# Minibinder mutations at an ester cyclase interface

The target is an ester cyclase from Actinomycetes.

Target sequence: MTDDHAVEQANAEITRRWFTGGWTTDPDMADDVFSPQFRTNGLLVGVRGPLETVRRRLAAFPDLETEIEDLISAADKVVVRVRWTGTQTGDYSGVPAGGKRVEVRVMSIWRFAEGKVVDNWTIQDQFSLLQQTGYLSQDLTTAQGRRYAAAD

Starting binder sequence: MSKMEEFAKEPSKAAKILTGEDLNDFLIQFFGYTKMMGYSLDEAIKLLVKYVDLSEEEKKELLDELNEIKDKYFN

The predicted pose of the binder on its target:
């Protein structure tokens, strides 16, 4: 596919602006970034979906920081490897606040149409998140924990 | 209690509280770890549902989602 490099660069820039927190200082940014028909993992969520995601994180992790670890823009898609961190001082997804610091990785593929995101295929390392909050034991997934569990 | 039963009890705590995309992501990872440990996916599903602190109606819904994810990603 012989896509316009300018479009790929524009899509990448939109993605960077969103993940670096542009929505916190620009209340209309979500409308500029996401289509009203935006779907995440096939589910129609519209513009409100991404806003609710970041607001829920910020409420539970007020010191939330997000870093793009890798970004690939090609054709109509942007692939991102993202890390977010925070200290859990509010309840999150049913997990009571325990004051633990978390570092969570997410991989997403965004599909653009006419300068807006129309699809997001994404997965968060939810198992590790729960282990880092203390809700789940770390013994089952660490190299050391696996060795001890296997030695039973 | 078997090693597989002990393994399934911790994830059942997460299956109780997670919903939506968070639950979906977690269950995919649960299957990945189950497979890495060499456990039967079908037996792990039964044990997860056995230990989760949910109503019988909610357990039926969880079981359906587990089988759907297994069929979609893990054959």

All structures and binding effects here are computed, and only experiments could confirm them.

## Helix 1 and the adjoining loop

The first design mutates binder phenylalanine 7, which grazes target Leu140 from helix 1, to histidine. Predicted affinity is much lower than for the starting binder, which remains the parent, the best design so far. No reliable pose emerges, and so light a contact hardly explains the loss.

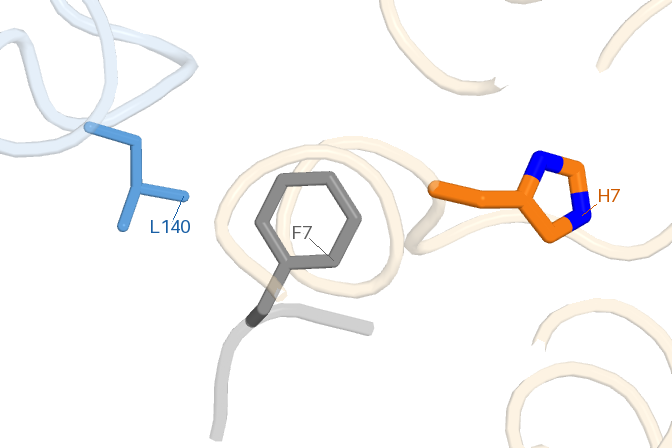
Phenylalanine 7 (gray) to histidine (orange), overlaid on the parent's pose beside target Leu140 (blue). Here and below, any dashes link polar atoms that lie close in one sampled model; some don't hold up in repeat predictions, and the text doesn't count them.

Leucine 18, a binder loop residue lightly touching target Ser93, Gln126 and Leu130, is changed to lysine. This design has far lower predicted affinity. Its placement is uncertain, but a charge may be poorly tolerated near hydrophobic Leu130.

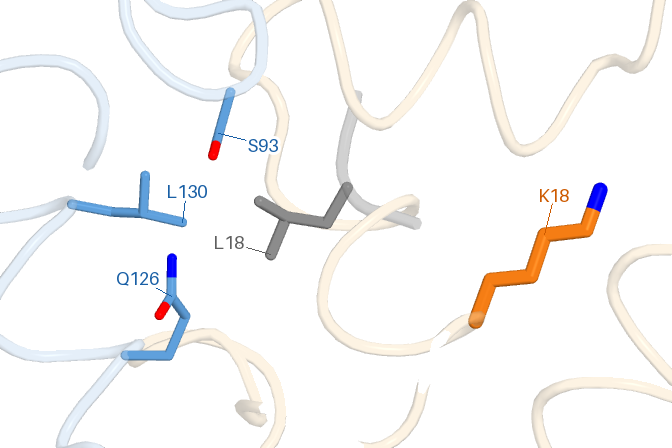
Leucine 18 to lysine, overlaid on the parent's pose with target Ser93, Gln126 and Leu130.

Binder isoleucine 17, resting against target Gly94 and Tyr135, is mutated to tryptophan. Predicted affinity is much lower. The complex cannot be modelled reliably, possibly because the indole is too bulky to fit between these target loops.

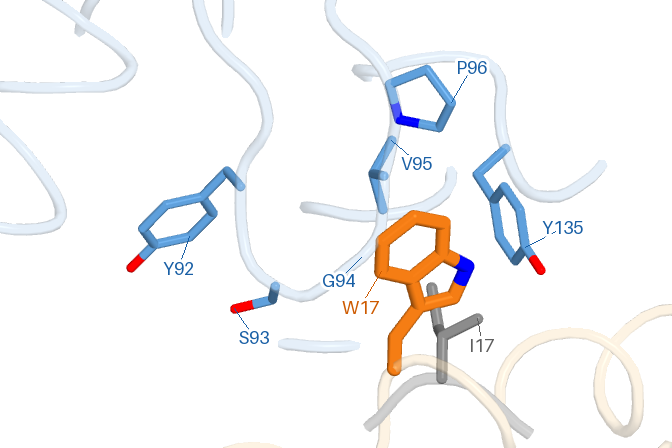
Isoleucine 17 to tryptophan, overlaid on the parent's pose near target Gly94, Val95 and Tyr135.

Glutamate 10 to aspartate shortens a binder side chain that hydrogen-bonds to the target's Ser137 backbone and touches Leu140. The result is far lower predicted affinity, without a dependable pose. Since the charge is unchanged, reach probably matters.

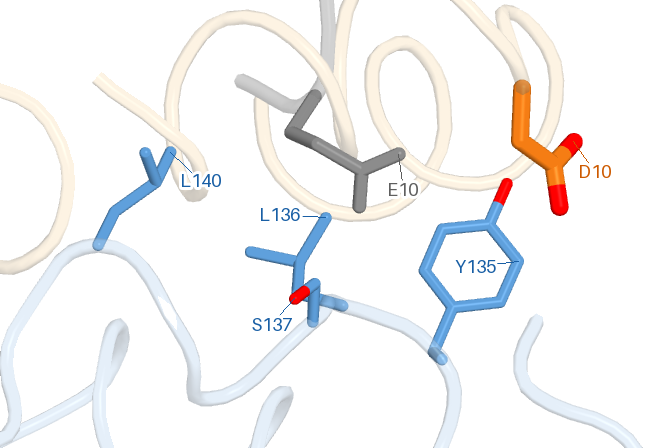
Glutamate 10 to aspartate, overlaid on the parent's pose near target Ser137 and Leu140.

Binder proline 11, which contacts target Phe127, is changed to leucine. Predicted affinity is higher, and this design becomes the parent. Leu11 keeps the Phe127 contact and may offer the ring more hydrophobic surface. Elsewhere, binder Glu10 reaches target Leu136 and binder Asp22 hydrogen-bonds to target Gln126, while binder Phe26 and Tyr33 lose some packing.

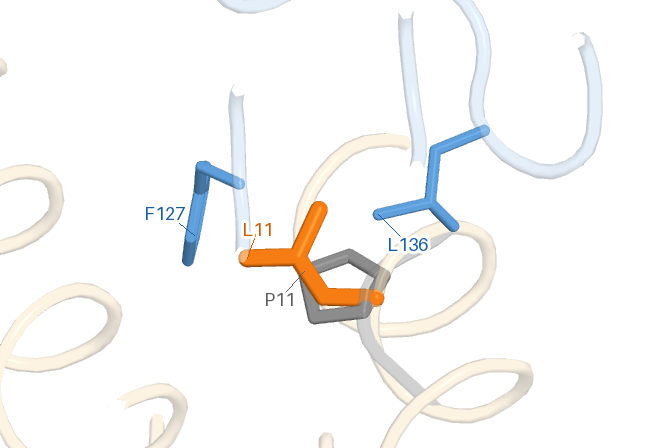
Proline 11 to leucine, with target Phe127 and Leu136.

## The target-facing sides of helices 1 and 2

In binder helix 2, asparagine 24 has no persistent target contact and is mutated to arginine. The design has higher predicted affinity, so Arg24 is carried forward. It lies against target Asn41, suggesting that the longer side chain spans a gap.

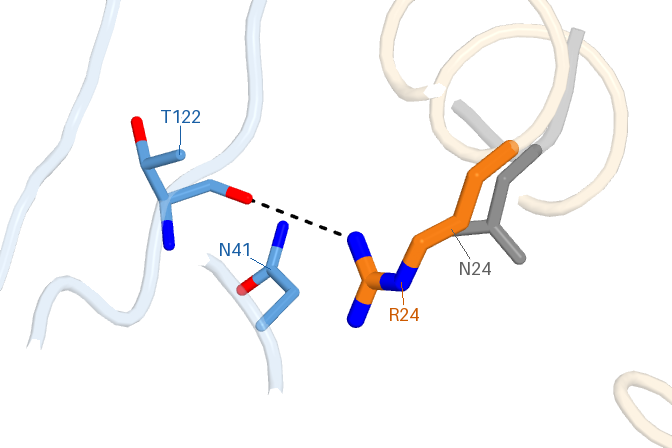
Asparagine 24 to arginine, with target Asn41 and Thr122.

Binder leucine 11, now touching target Phe127 and Leu140, is changed to lysine. Predicted affinity is lower, and leucine stays. Lys11 retains Phe127 but loses Leu140, although binder Phe7 and Phe26 gain packing. This hydrophobic patch probably prefers an uncharged partner.

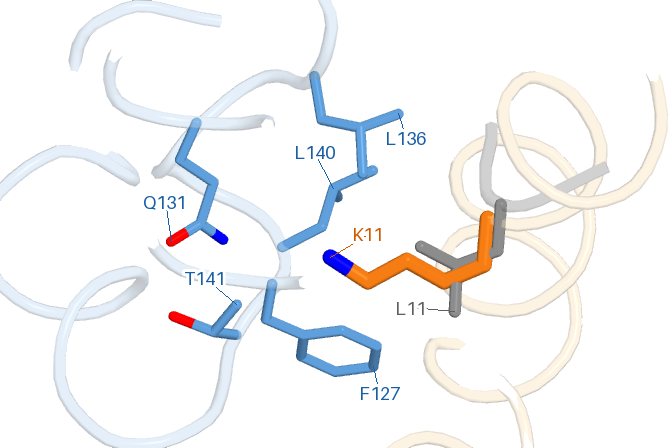
Leucine 11 to lysine, near target Phe127, Leu136 and Leu140.

Glutamate 10 to lysine reverses the charge of a binder residue that contacts target Leu136, Ser137 and Leu140. Predicted affinity is far lower than the parent's. No trustworthy pose results; a plausible cause is that lysine cannot accept a hydrogen bond from the Ser137 backbone.

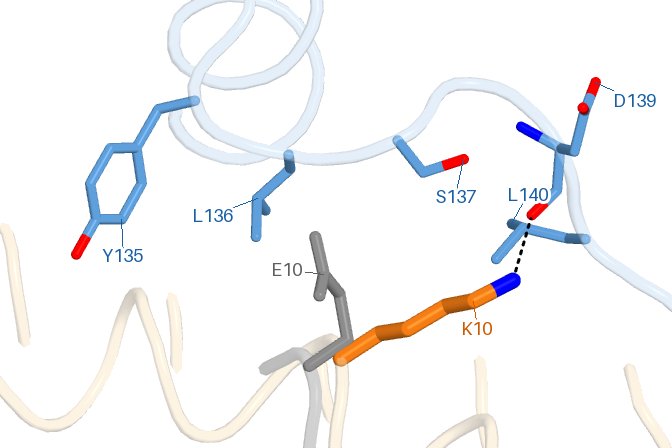
Glutamate 10 to lysine, near target Leu136, Ser137 and Leu140.

## Helix 2 and its flanking loops

The next design combines methionine 36 to glutamate in helix 2 with tyrosine 39 to tryptophan in the following loop. Binder Met36 only brushes target Gln144, and Tyr39 has no lasting target contact. Predicted affinity is higher, and both mutations enter the parent. Neither adds a contact, and binder Tyr33 loses target Phe127, so the gain is unexplained and cannot be assigned to either mutation.

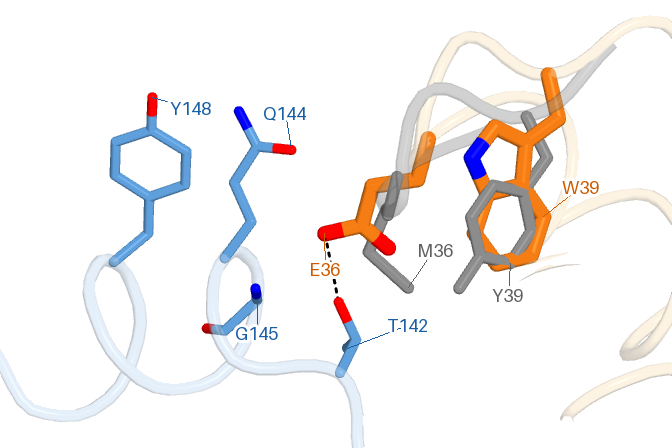
Methionine 36 to glutamate and tyrosine 39 to tryptophan, with target Gln144 and Tyr148.

Leucine 18 to glutamate is paired with glutamate 36 to aspartate. Binder Leu18 skims target Ser93 and Leu130, as Glu36 does target Gln144. The pair gives much lower predicted affinity. Glu18 hydrogen-bonds to target Gln126, while binder Asp22 loses its bonds to Ser93 and Gln126, and Asp36 stays marginal. Glu18 may compete with Asp22, though its effect is not isolated.

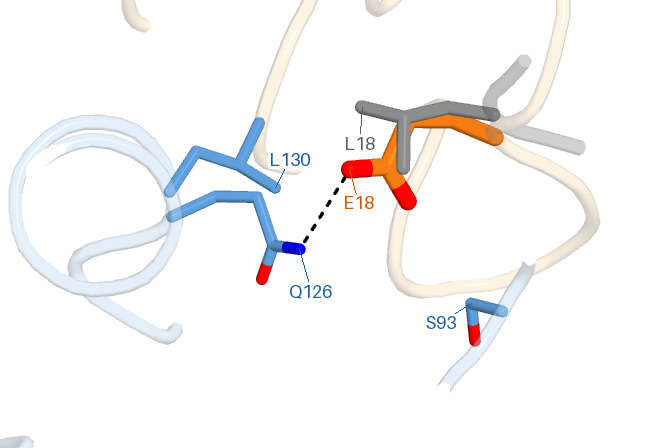
Leucine 18 to glutamate, with target Ser93, Gln126 and Leu130.

Arginine 24 to glutamine and tyrosine 33 to histidine alter binder residues that touch target Asn41 and Thr142, respectively. Predicted affinity is far lower. His33 meets target Phe127, Gln24 makes no stable contact, and binder Glu21 shifts its hydrogen bond from target Asn41 to Thr40. Disengagement from Asn41 may contribute, but either mutation could be responsible.

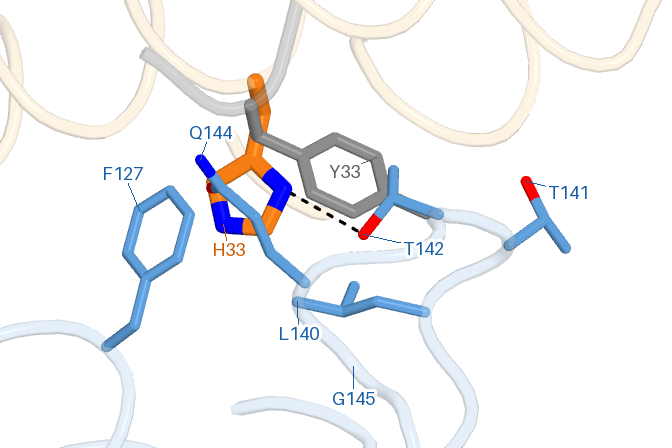
Tyrosine 33 to histidine, near target Phe127, Thr141 and Thr142.

Binder aspartate 25, which sits against target Ile123 and hydrogen-bonds to the Gln124 backbone, is mutated to asparagine. This gives much lower predicted affinity. Asn25 keeps the packing but loses the bond, and binder Asp22 loses its links to target Arg56 and Ser93. A carboxylate is probably the better acceptor for this backbone.

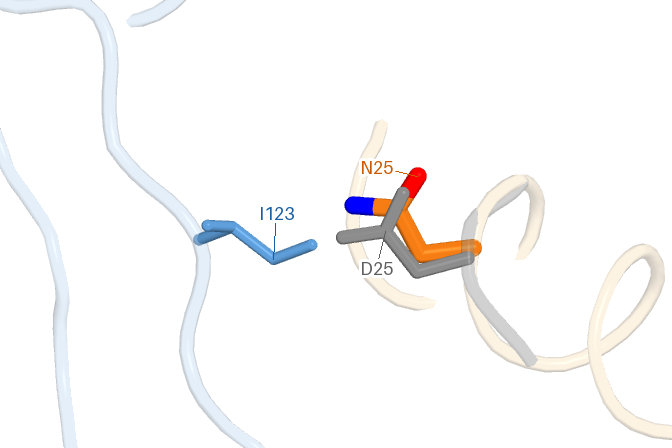
Aspartate 25 to asparagine beside target Ile123, with the parent overlaid on the new pose.

## The periphery and the contact helices

Methionine 4 to isoleucine changes a binder helix 1 position with no sustained target contact. Predicted affinity is essentially unchanged, and the parent is kept. Ile4 also stays clear of the target, which may explain the neutral result.

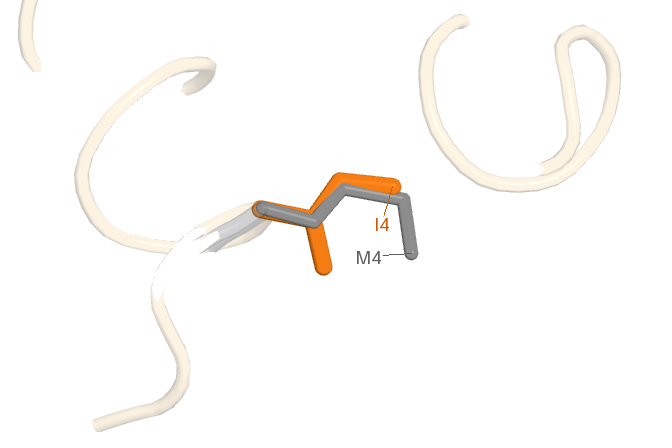
Methionine 4 to isoleucine, with no target residue close enough to draw.

Binder arginine 24, lying against target Asn41, is returned to asparagine. The reversion has far lower predicted affinity. Asn24 only grazes Asn41, supporting the inference that arginine's reach, and perhaps its charge, is useful here.

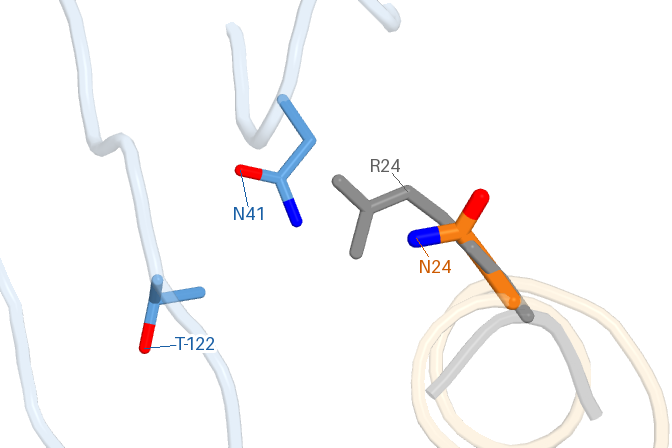
Arginine 24 to asparagine, with target Asn41 and Thr122.

Glutamate 21 to serine accompanies glutamine 29 to aspartate in helix 2. Binder Glu21 hydrogen-bonds to target Asn41, while binder Gln29 bonds to target Asp125 and the backbone of Gln126 and Phe127. Predicted affinity is much lower, and the pose is unresolved. Both shorter residues may forfeit bonds, and Asp29 may repel Asp125, but their effects cannot be separated.

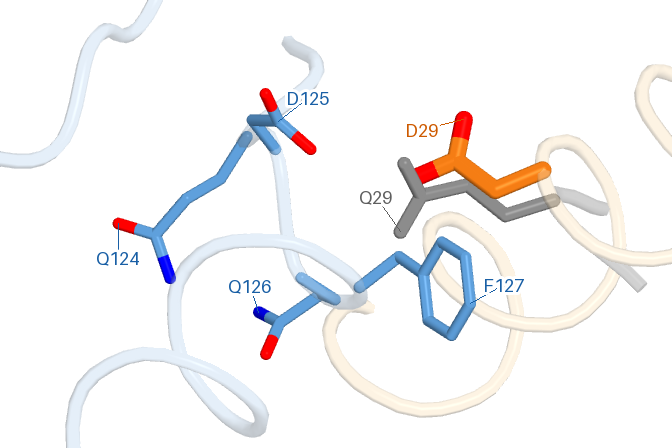
Glutamine 29 to aspartate, near target Asp125, Gln126 and Phe127.

In binder helix 4, glutamate 65 makes no regular target contact and is mutated to lysine. Predicted affinity is higher, making this the new parent. Lys65 does not engage the target either, but binder Tyr33 now contacts target Leu140 and Thr141 and hydrogen-bonds to the Leu140 backbone. The effect may be indirect, through overall charge or helix positioning.

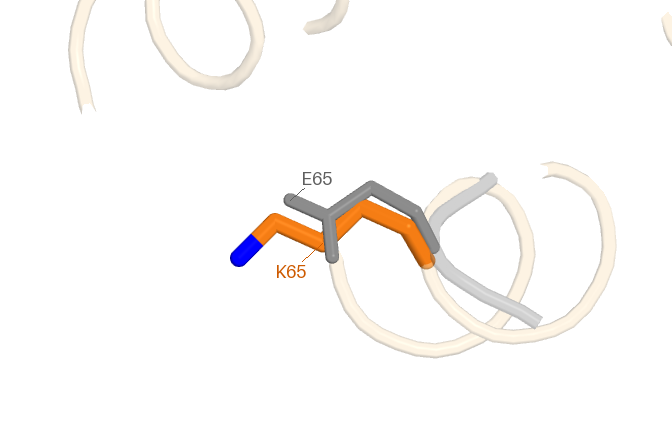
Glutamate 65 to lysine, with no target residue near enough to show.

Binder glutamate 10, still touching target Leu136 and Leu140 and bonded to the Ser137 backbone, is changed to tyrosine. Predicted affinity is far lower. Tyr10 keeps a bond to that backbone and adds one to target Gln131, but loses Leu140. Binder Leu11 and Ala14 also lose target Leu136, and binder Phe26 loses target Leu130, so the ring probably disturbs the surrounding hydrophobic fit.

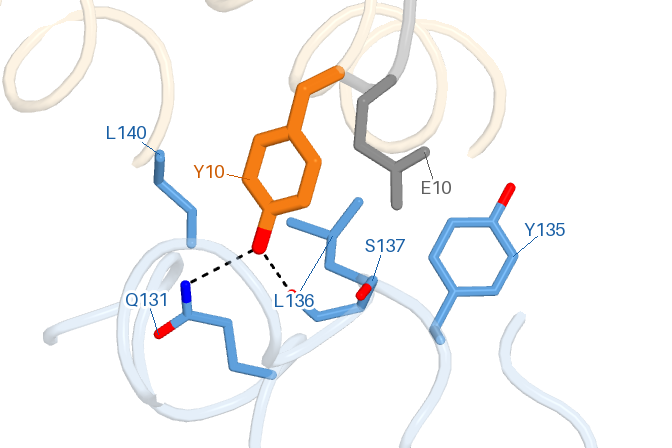
Glutamate 10 to tyrosine, near target Gln131, Leu136, Ser137 and Leu140.

## The whole interface

The best design carries proline 11 to leucine, asparagine 24 to arginine, methionine 36 to glutamate, tyrosine 39 to tryptophan and glutamate 65 to lysine. Its predicted affinity is much higher than the starting binder's, and its interface is modelled with confidence.

Final binder sequence: MSKMEEFAKELSKAAKILTGEDLRDFLIQFFGYTKEMGWSLDEAIKLLVKYVDLSEEEKKELLDKLNEIKDKYFN

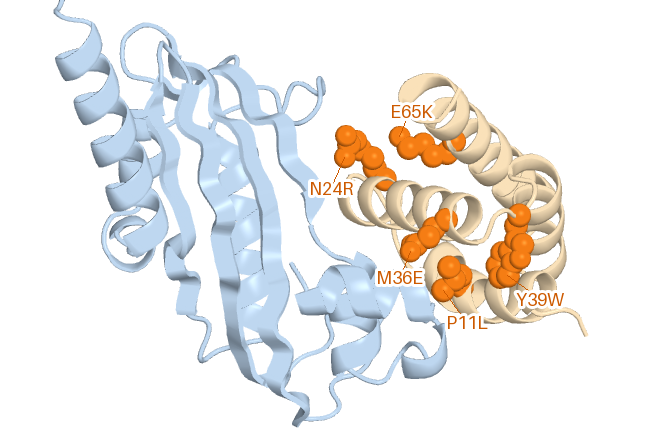
The final complex, with the target pale blue, the binder pale orange and mutated side chains as orange spheres.

The predictions favor a hydrophobic binder face, formed by Phe7, Leu11, Ala14 and Phe26, over target Phe127, Leu130, Leu136 and Leu140. Beside it, they favor a moderately sized aliphatic residue at binder position 17, against target Gly94, Val95 and Tyr135.

They also favor polar groups of particular length and charge: binder Glu10 and Asp25 for the target backbone at Ser137 and Gln124, and binder Arg24 for target Asn41 and the Thr122 backbone. Binder Glu21, Asp22, Gln29 and Tyr33 supply further modelled hydrogen bonds, though none is tested alone. Lys65 and the Glu36 and Trp39 pair are favored without a clear direct contact.

In the binder, the predictions argue against histidine at 7, lysine at 11, tryptophan at 17 and probably any charge at 18. They likewise disfavor shortening, enlarging or reversing the charge of Glu10, shortening Arg24 and neutralizing Asp25.